Designing a nanobody against a KOW motif-containing protein

Our target is a KOW motif-containing protein from Geodermatophilaceae, or possibly one domain of it: MTDFVDYRGQPIAVDDRIRIAPTRTRRGVPAYLGGEEGRVVSLGRSKVTVVLDRYPDRPWVVPPDVLARVAGSSS

Our starting binder is a nanobody of 117 residues: QWQLVESGGGLVQAGGSLRLSCTASGFTFAGYLFGWYRQTAGNEREWVAFIVDSGFTNYADSVKGRFTISRDNAKNTVYLQMNSLKPEDTAVYYCAARSNEGNDYSWGQGTPVTVSS

Co-folded model of the target and the binder:
Amino acid sequence: MTDFVDYRGQPIAVDDRIRIAPTRTRRGVPAYLGGEEGRVVSLGRSKVTVVLDRYPDRPWVVPPDVLARVAGSSS
Amino acid sequence: QWQLVESGGGLVQAGGSLRLSCTASGFTFAGYLFGWYRQTAGNEREWVAFIVDSGFTNYADSVKGRFTISRDNAKNTVYLQMNSLKPEDTAVYYCAARSNEGNDYSWGQGTPVTVSS
Repeated sequence: MTDFVDYRGQPIAVDDRIRIAPTRTRRGVPAYLGGEEGRVVSLGRSKVTVVLDRYPDRPWVVPPDVLARVAGSSS
Repeated sequence: QWQLVESGGGLVQAGGSLRLSCTASGFTFAGYLFGWYRQTAGNEREWVAFIVDSGFTNYADSVKGRFTISRDNAKNTVYLQMNSLKPEDTAVYYCAARSNEGNDYSWGQGTPVTVSS
């Protein structure tokens, strides 16, 4: 089962563009990441790994429901 | 208990090459992200490269084109191939791991690299 969805129920796949939804930040997804954009680089069992454009040195492992898929991403 | 053990460090002349290894024991390698970091005395640890469980890689600007990170999941090993070494690459190199379901890093003990001019 690999059906990951963003906070609005949109599908998430590797290479998709995403944003950290500012209203969804919480423990493990610090508030300073709110609004940051990046791409999905891996899908785990229950969480998603993303690399944010302004933080290229650190992959972030986050629940998919803190993400918003960016319009025009993935094809 | 599982551990990360770095190896392959040593003394090398500028322009030379070295291959570092980081072997994990006590767990399956799948589902883990790895990074290489380096540190000189009196300075903060500097990120060098990472490889995620899907195989995606990224590098610090100072090493792009010279260093290559790779993984061999069958051997539970991550490698750092370091080419065209410079004296500025002299540091203790650390391997770090983290699962794709968590945020905690586990660290190796470090392997020293000295690049002489």

Let's look at the site, numbering each chain sequentially rather than by an antibody scheme. The target offers a largely nonpolar patch made of Val41, Val51 and Pro59, a loop running through Arg45, Ser46 and Lys47, and a stretch carrying Pro56, Asp57 and Arg58. The nanobody's second binding loop, CDR2, covers the patch with Phe50, Val52 and Phe56, joined by Leu33 from CDR1. Its framework Trp47 rests against target Pro56 and Asp57, and its CDR3 sends Glu101 into the target's Arg45 loop.

Every structure and binding outcome here is computed, and none is measured. Each candidate is built on, and compared with, the best design so far, which I'll call the template.

1. The N100V, G102L and N103P variant, modelled with the target, is seemingly a far weaker binder. The original CDR3 residues only graze the target, around Val61, yet the mutant cannot be placed with confidence, so we have no new contacts to read. Proline may restrict the loop's shape, but we can't separate the mutations. We keep the starting design.

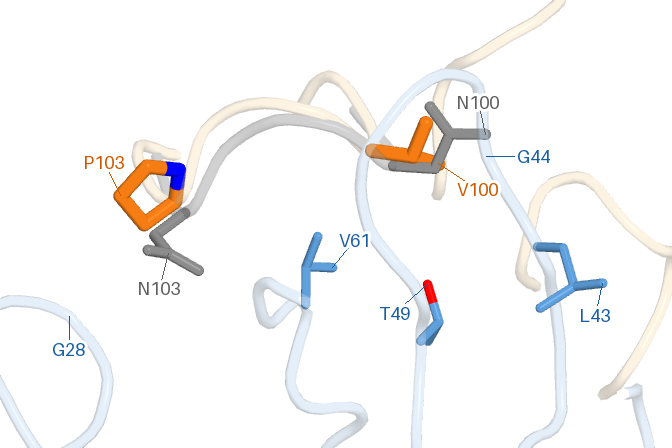
N100V and N103P near target Gly28, Leu43, Gly44, Thr49 and Val61, with old side chains gray, new ones orange and target residues blue. Only one of the repeated predictions is pictured each time, with dashes for its possible hydrogen bonds; the text counts only contacts that most of the models share.

2. What N100R with Y105Q does to predicted binding is reduce it. In CDR3, Arg100 turns a glancing contact into a hydrogen bond to the backbone of target Leu43, while Gln105 gives up tyrosine's faint touch on target Arg58. Elsewhere, binder Val52 comes away from target Pro59, and binder Glu101 loses packing against target Lys47. Those losses may outweigh the new bond, and the template stays.

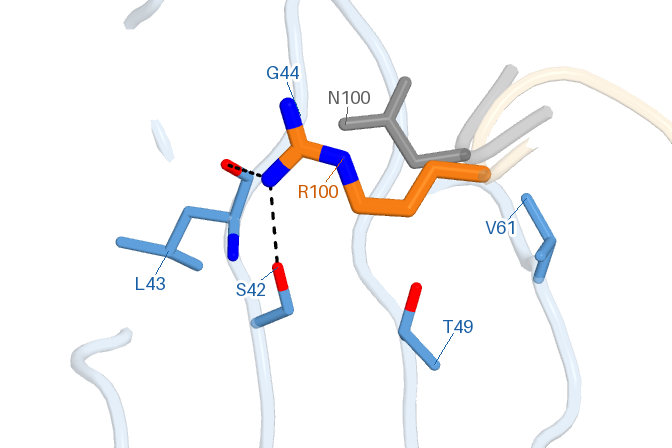
N100R beside target Ser42, Leu43 and Gly44.

3. Here's the takeaway for L33H with S54T: predicted binding improves. In CDR1, His33 keeps leucine's contact with target Pro59 and also lies against target Thr49, hydrogen-bonding to it. A ring with polar nitrogens plausibly suits a spot where a proline adjoins a hydroxyl group. In CDR2, Thr54 does what serine did, bonding to the backbone of target Val41 and touching Ser42. The contacts point toward histidine, though neither mutation is tested alone. Both enter the template.

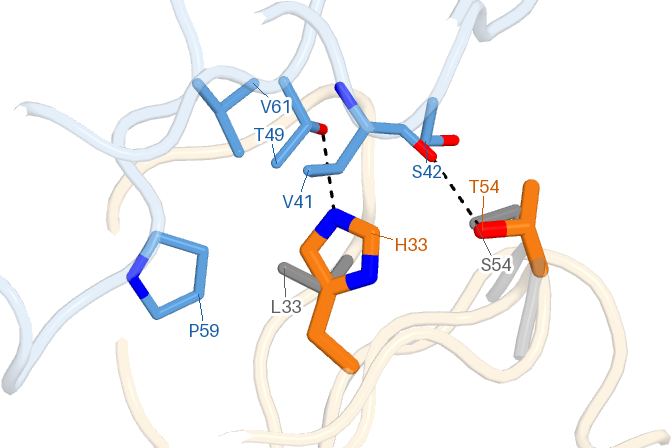
L33H and S54T with target Val41, Ser42, Thr49 and Pro59.

4. Following R98Q, the complex is predicted to be more stable. Arg98 in CDR3 bonds to the backbone of target Pro59, but holds its positive charge close to target Arg58. Glutamine keeps the bond without the charge, which probably relieves repulsion. Although it gives up contact with target Val61, binder Asn103 now bonds to target Arg58 and settles against Trp60. We carry R98Q forward.

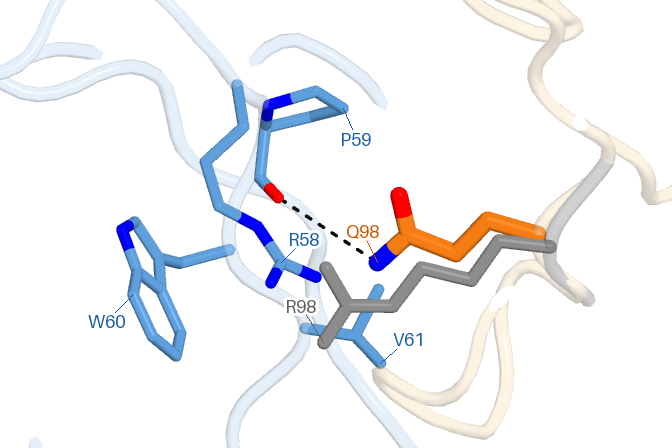
R98Q beside target Arg58, Pro59, Trp60 and Val61.

5. D53K is worth a look, because it impairs modelled binding. Asp53 in CDR2 hydrogen-bonds to target Ser42, whereas lysine only brushes Ser42 and Leu43. Binder Glu101 also loses part of its hold on target Lys47. A short hydrogen-bond acceptor seems to fit the serine hydroxyl better than a long, positive side chain, so aspartate stays.

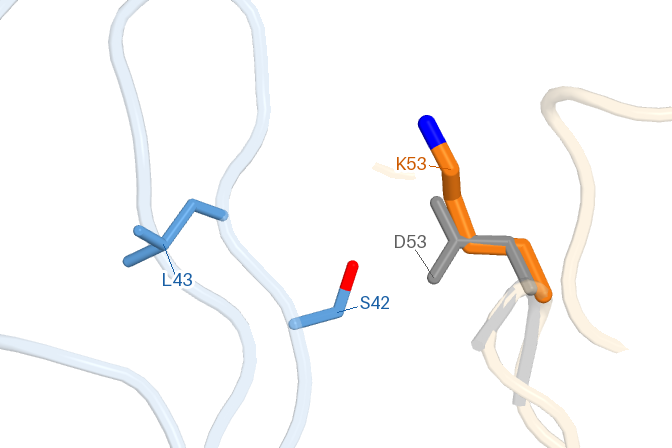
D53K next to target Ser42 and Leu43.

6. The N58R variant, modelled in the complex, is seemingly no different as a binder. Asn58 in CDR2 bonds to the backbone of target Pro56. Arginine instead lies along target Val51 and Pro56 and bonds to the Leu52 backbone, while binder Tyr37 gains a bond to the backbone of target Asp57. The added contacts bring no clear benefit, and the template is unchanged.

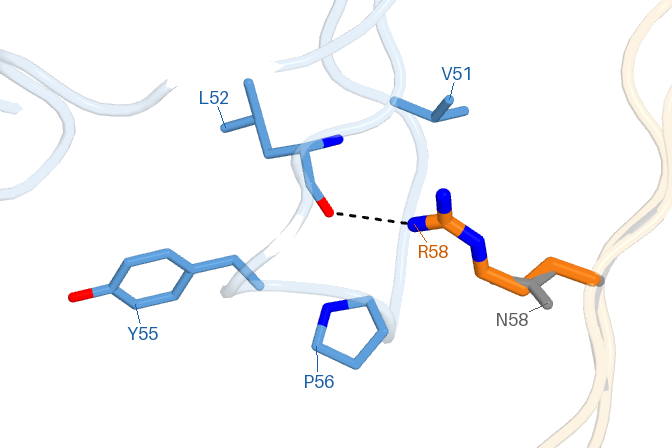
N58R among target Val51, Leu52, Tyr55 and Pro56.

7. What Q98Y with E101R does to computed binding is cut it sharply. Binder Glu101 nestles against target Arg45, Ser46 and Lys47, bonding to their backbone and to the serine side chain. Arginine retains only a backbone bond to target Lys47, and a positive charge is probably unwelcome in this basic loop. Binder Tyr98 also touches target Pro59 without glutamine's hydrogen bond, so the blame may be shared. We take neither.

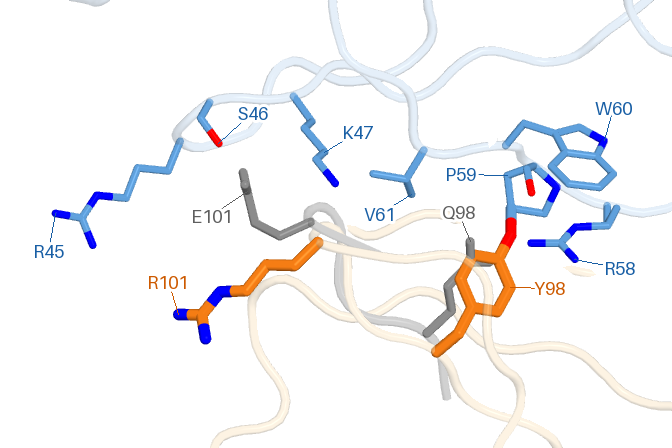
E101R and Q98Y with target Arg45, Ser46, Lys47 and Pro59.

8. The takeaway for G31D, N58R and Y105F together is that predicted binding improves. Binder Arg58 again reaches target Val51, Leu52 and Pro56, and the bond from binder Tyr37 returns. In CDR3, Phe105 leans on target Arg58 as tyrosine did, and CDR1 position 31 has no lasting contact before or after. Since N58R alone made no clear difference, its companions presumably matter, but the contacts don't show how. All three join the template.

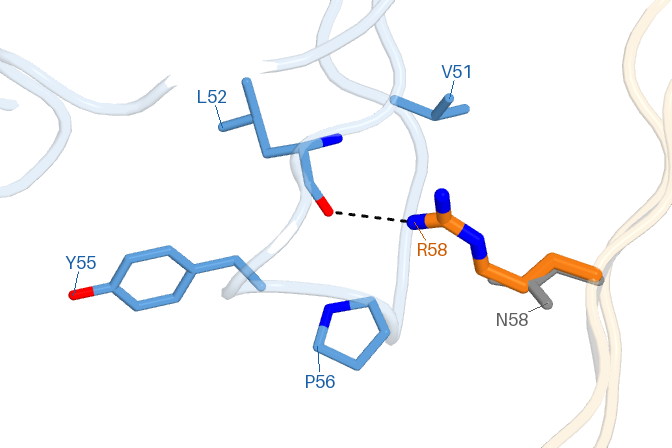
N58R with target Val51, Leu52, Tyr55 and Pro56.

9. Following F56L and F105L, the modelled complex is less stable. Binder Phe56 spans target Arg39, Val41 and Val51, while leucine reaches only Val41, and nearby binder Arg58 loses its contacts too. Binder Leu105 still touches target Arg58. The missing ring at position 56 is the more visible explanation, although this pair can't prove it. Both phenylalanines stay.

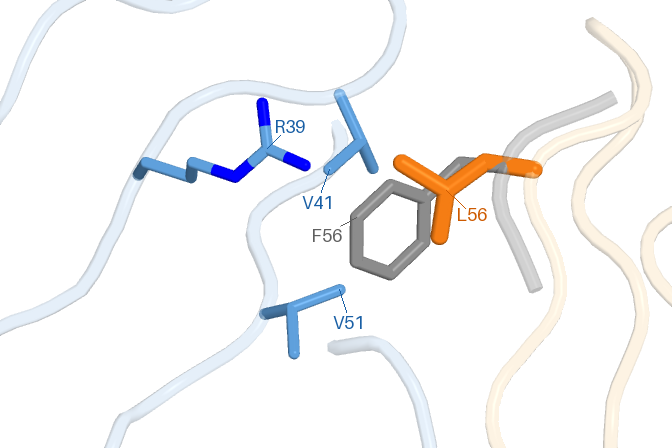
F56L against target Arg39, Val41 and Val51.

10. F56Y is worth a look, because it hardly moves predicted binding. Tyrosine covers target Arg39, Val41 and Val51 just as phenylalanine does. That suggests the flat ring does the work and the hydroxyl adds little. The template keeps Phe56.

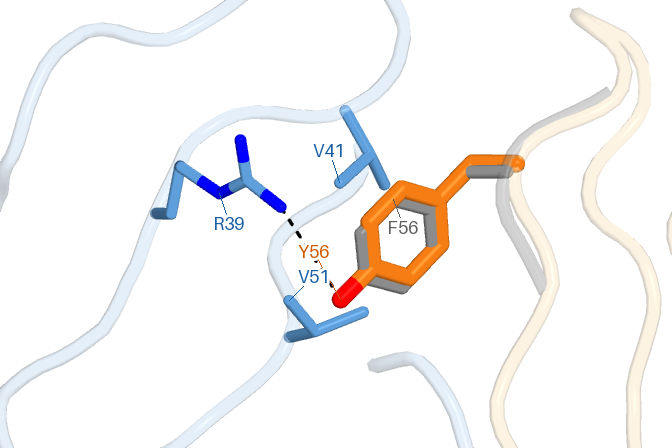
F56Y against target Arg39, Val41 and Val51.

11. The V52L variant, modelled with the target, appears to be a weaker binder. Leucine keeps valine's contacts with target Val41 and Pro59 and adds Thr49. But binder His33 loses its contact with target Pro59, and binder Thr54 and Gln98 lose their bonds to the target backbone. The larger side chain probably crowds its neighbours out of position, so we keep valine.

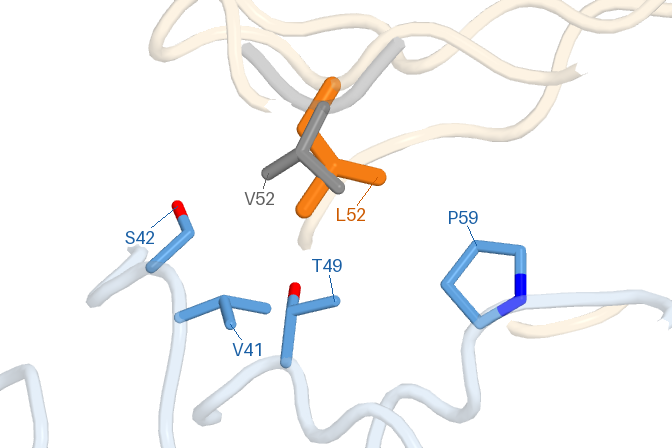
V52L among target Val41, Ser42, Thr49 and Pro59.

12. What G102L does to expected binding is essentially nothing. Like glycine, leucine at this CDR3 position only skims target Val61, so its nonpolar surface apparently finds little to cover. Binder Glu101 loses the bond from its own backbone to target Lys47, at no evident cost. The template stands.

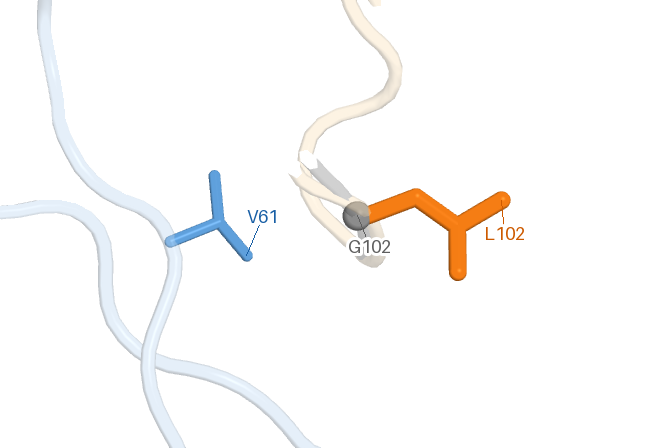
G102L near target Val61.

13. Here's the takeaway for H33D, T54S and F56Y: predicted binding deteriorates badly. Binder Asp33 still touches target Pro59 but loses histidine's bond and packing with Thr49. Binder Ser54 preserves threonine's contacts, Tyr56 lets go of target Arg39, and binder Glu101 loosens its hold on the basic loop. F56Y was tolerated alone, so I suspect the small, charged aspartate, though it isn't isolated here. None is kept.

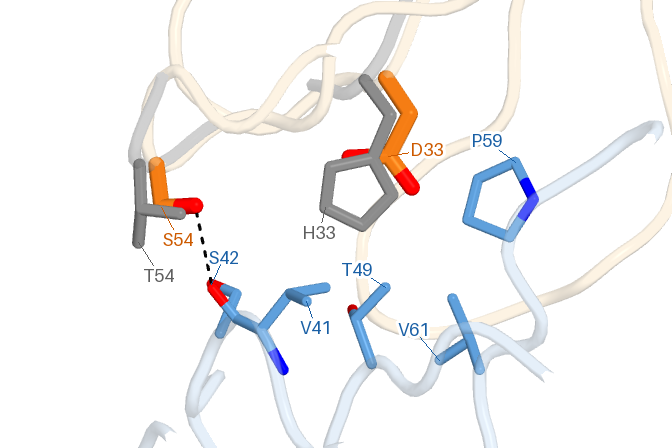
H33D and T54S with target Val41, Ser42, Thr49 and Pro59.

14. Following Q98Y alone, the complex is predicted to be less stable. Tyrosine rests against target Arg58 but gives up the bond to the Pro59 backbone. Binder Asn103 also loses its backbone bond to target Arg58 and its contact with Trp60. So being uncharged is apparently not enough, and the position seems to need a slim hydrogen-bonding side chain. Glutamine stays.

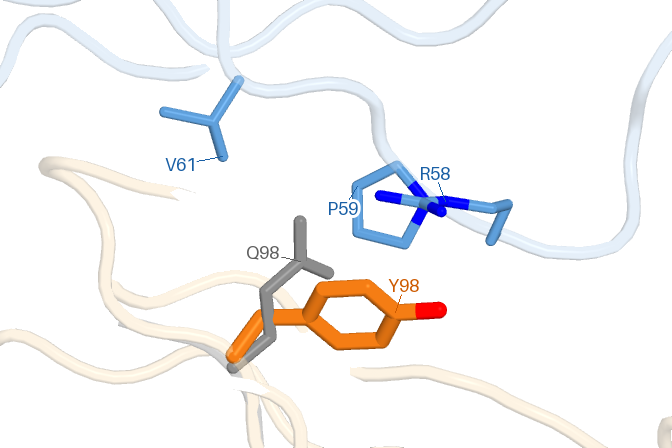
Q98Y beside target Arg58, Pro59 and Val61.

15. F56W deserves a look, because it leaves computed binding about where it was. Tryptophan keeps target Val41 and Val51 covered while losing Arg39. Taken with tyrosine and leucine, this suggests that spanning both valines matters more than reaching the arginine. We stay with phenylalanine.

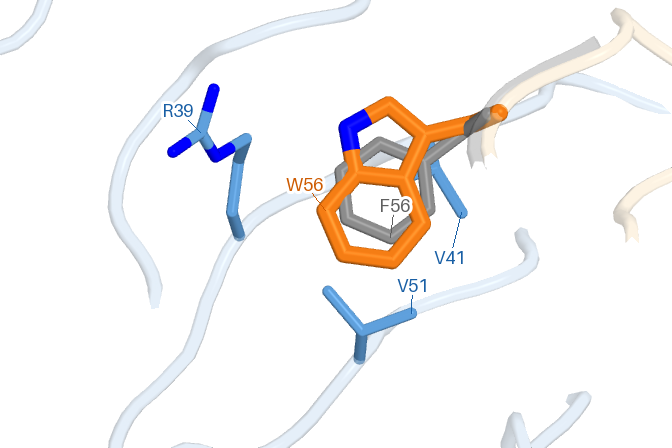
F56W with target Arg39, Val41 and Val51.

16. The R58E and N103V variant is, in the model, seemingly a weaker binder. Binder Glu58 merely grazes target Pro56, dropping arginine's other contacts, and it may be repelled by target Asp57. In CDR3, Asn103 bonds to target Arg58 and the backbones of Gly28 and Val61, and lies against Trp60 and Val61. Valine has no polar side-chain atoms, and manages only a touch on target Gly28 and a backbone bond to target Arg58. Either loss could be responsible, and we adopt neither mutation.

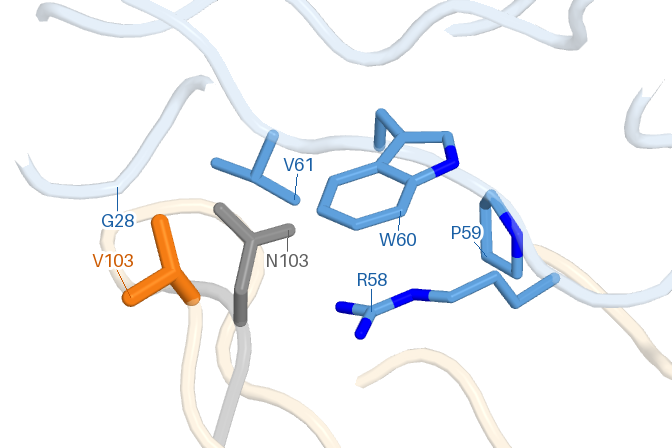
N103V among target Gly28, Arg58, Trp60 and Val61.

17. What G102K does to predicted binding is next to nothing. Lysine, like glycine, scarcely meets target Val61, and binder Glu101 again loses its own backbone's bond to target Lys47. With both leucine and lysine tolerated, this side chain probably points mostly into solvent. Glycine remains.

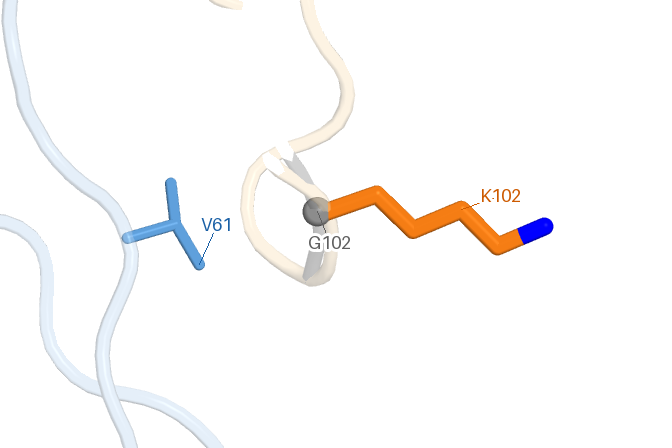
G102K near target Val61.

18. The takeaway for T54N, G102T and F105L is that modelled binding deteriorates. Binder Asn54 keeps the bond to the backbone of target Val41 but loses contact with Ser42. Binder Thr102 remains peripheral, and Leu105 still meets target Arg58. Meanwhile, binder Gln98 switches its hydrogen bond from target Pro59 to target Arg58. Both candidates containing F105L fare worse, but each has other mutations, so the cause stays open. The template holds.

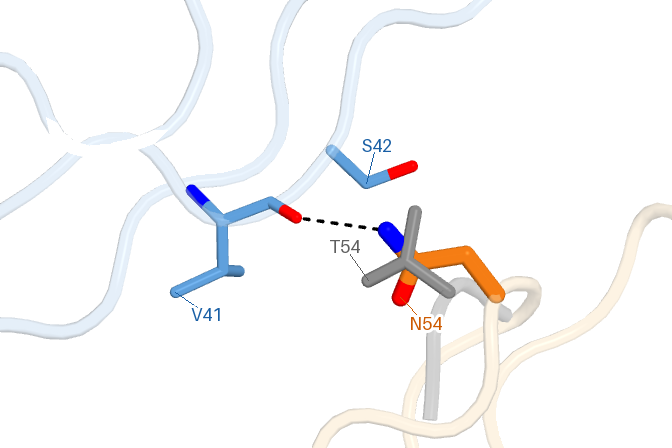
T54N beside target Val41 and Ser42.

19. Following V52L, E101Y and N103W, the complex is predicted to be far less stable. No reliable arrangement emerges, so we can reason only from what is removed. Binder Glu101, which in this template also forms a salt bridge with target Arg45, and binder Asn103 supply much of CDR3's hydrogen bonding. Bulky rings are unlikely to reproduce that, and V52L was already unfavorable alone. We discard this candidate.

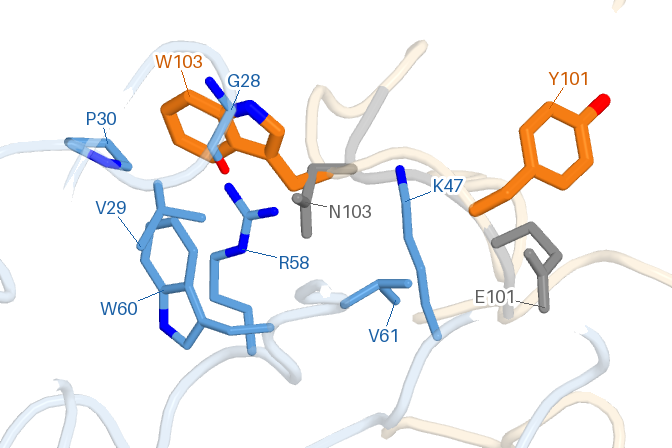
N103W and E101Y with target Gly28, Lys47, Arg58, Trp60 and Val61.

That leaves candidate 8 as the best design, predicted to bind far better than the start, with a confidently modelled interface. It carries G31D, L33H, S54T, N58R, R98Q and Y105F: QWQLVESGGGLVQAGGSLRLSCTASGFTFADYHFGWYRQTAGNEREWVAFIVDTGFTRYADSVKGRFTISRDNAKNTVYLQMNSLKPEDTAVYYCAAQSNEGNDFSWGQGTPVTVSS

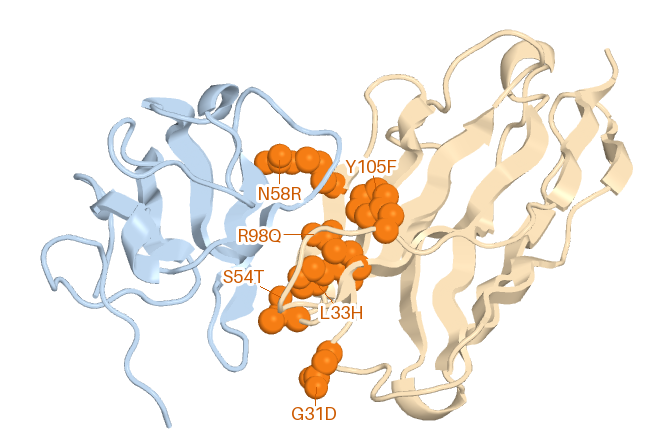
The final complex, with the target pale blue, the binder pale orange and the side chains that differ from the start as orange spheres.

So what does this target want? Around its Val41, Val51 and Pro59 patch, the predictions favor a close fit: a compact valine at binder position 52 and an aromatic ring at 56, where phenylalanine, tyrosine and tryptophan all serve. Binder Trp47 and Phe50 extend that surface, though neither was varied. At the polar border, the favored design has His33 meeting target Thr49, Asp53 meeting target Ser42, and Thr54 bonding to the backbone of target Val41.

In CDR3, the predictions favor a slim, neutral glutamine at 98 beside the target's Arg58. They also appear to favor an acidic Glu101 in the target's basic loop and a hydrogen-bonding Asn103, though both were changed only alongside other residues. Binder Asp31, Arg58 and Phe105 are supported as a group, while position 102 tolerates leucine or lysine without gain.

Finally, the predictions argue against a positive charge or a bulky ring at binder position 98, extra bulk at 52, lysine at 53, and combinations that remove the ring at 56 or the hydrogen bonds at 33, 101 and 103. They tend to favor side chains that suit their own spot while leaving their neighbours' contacts intact.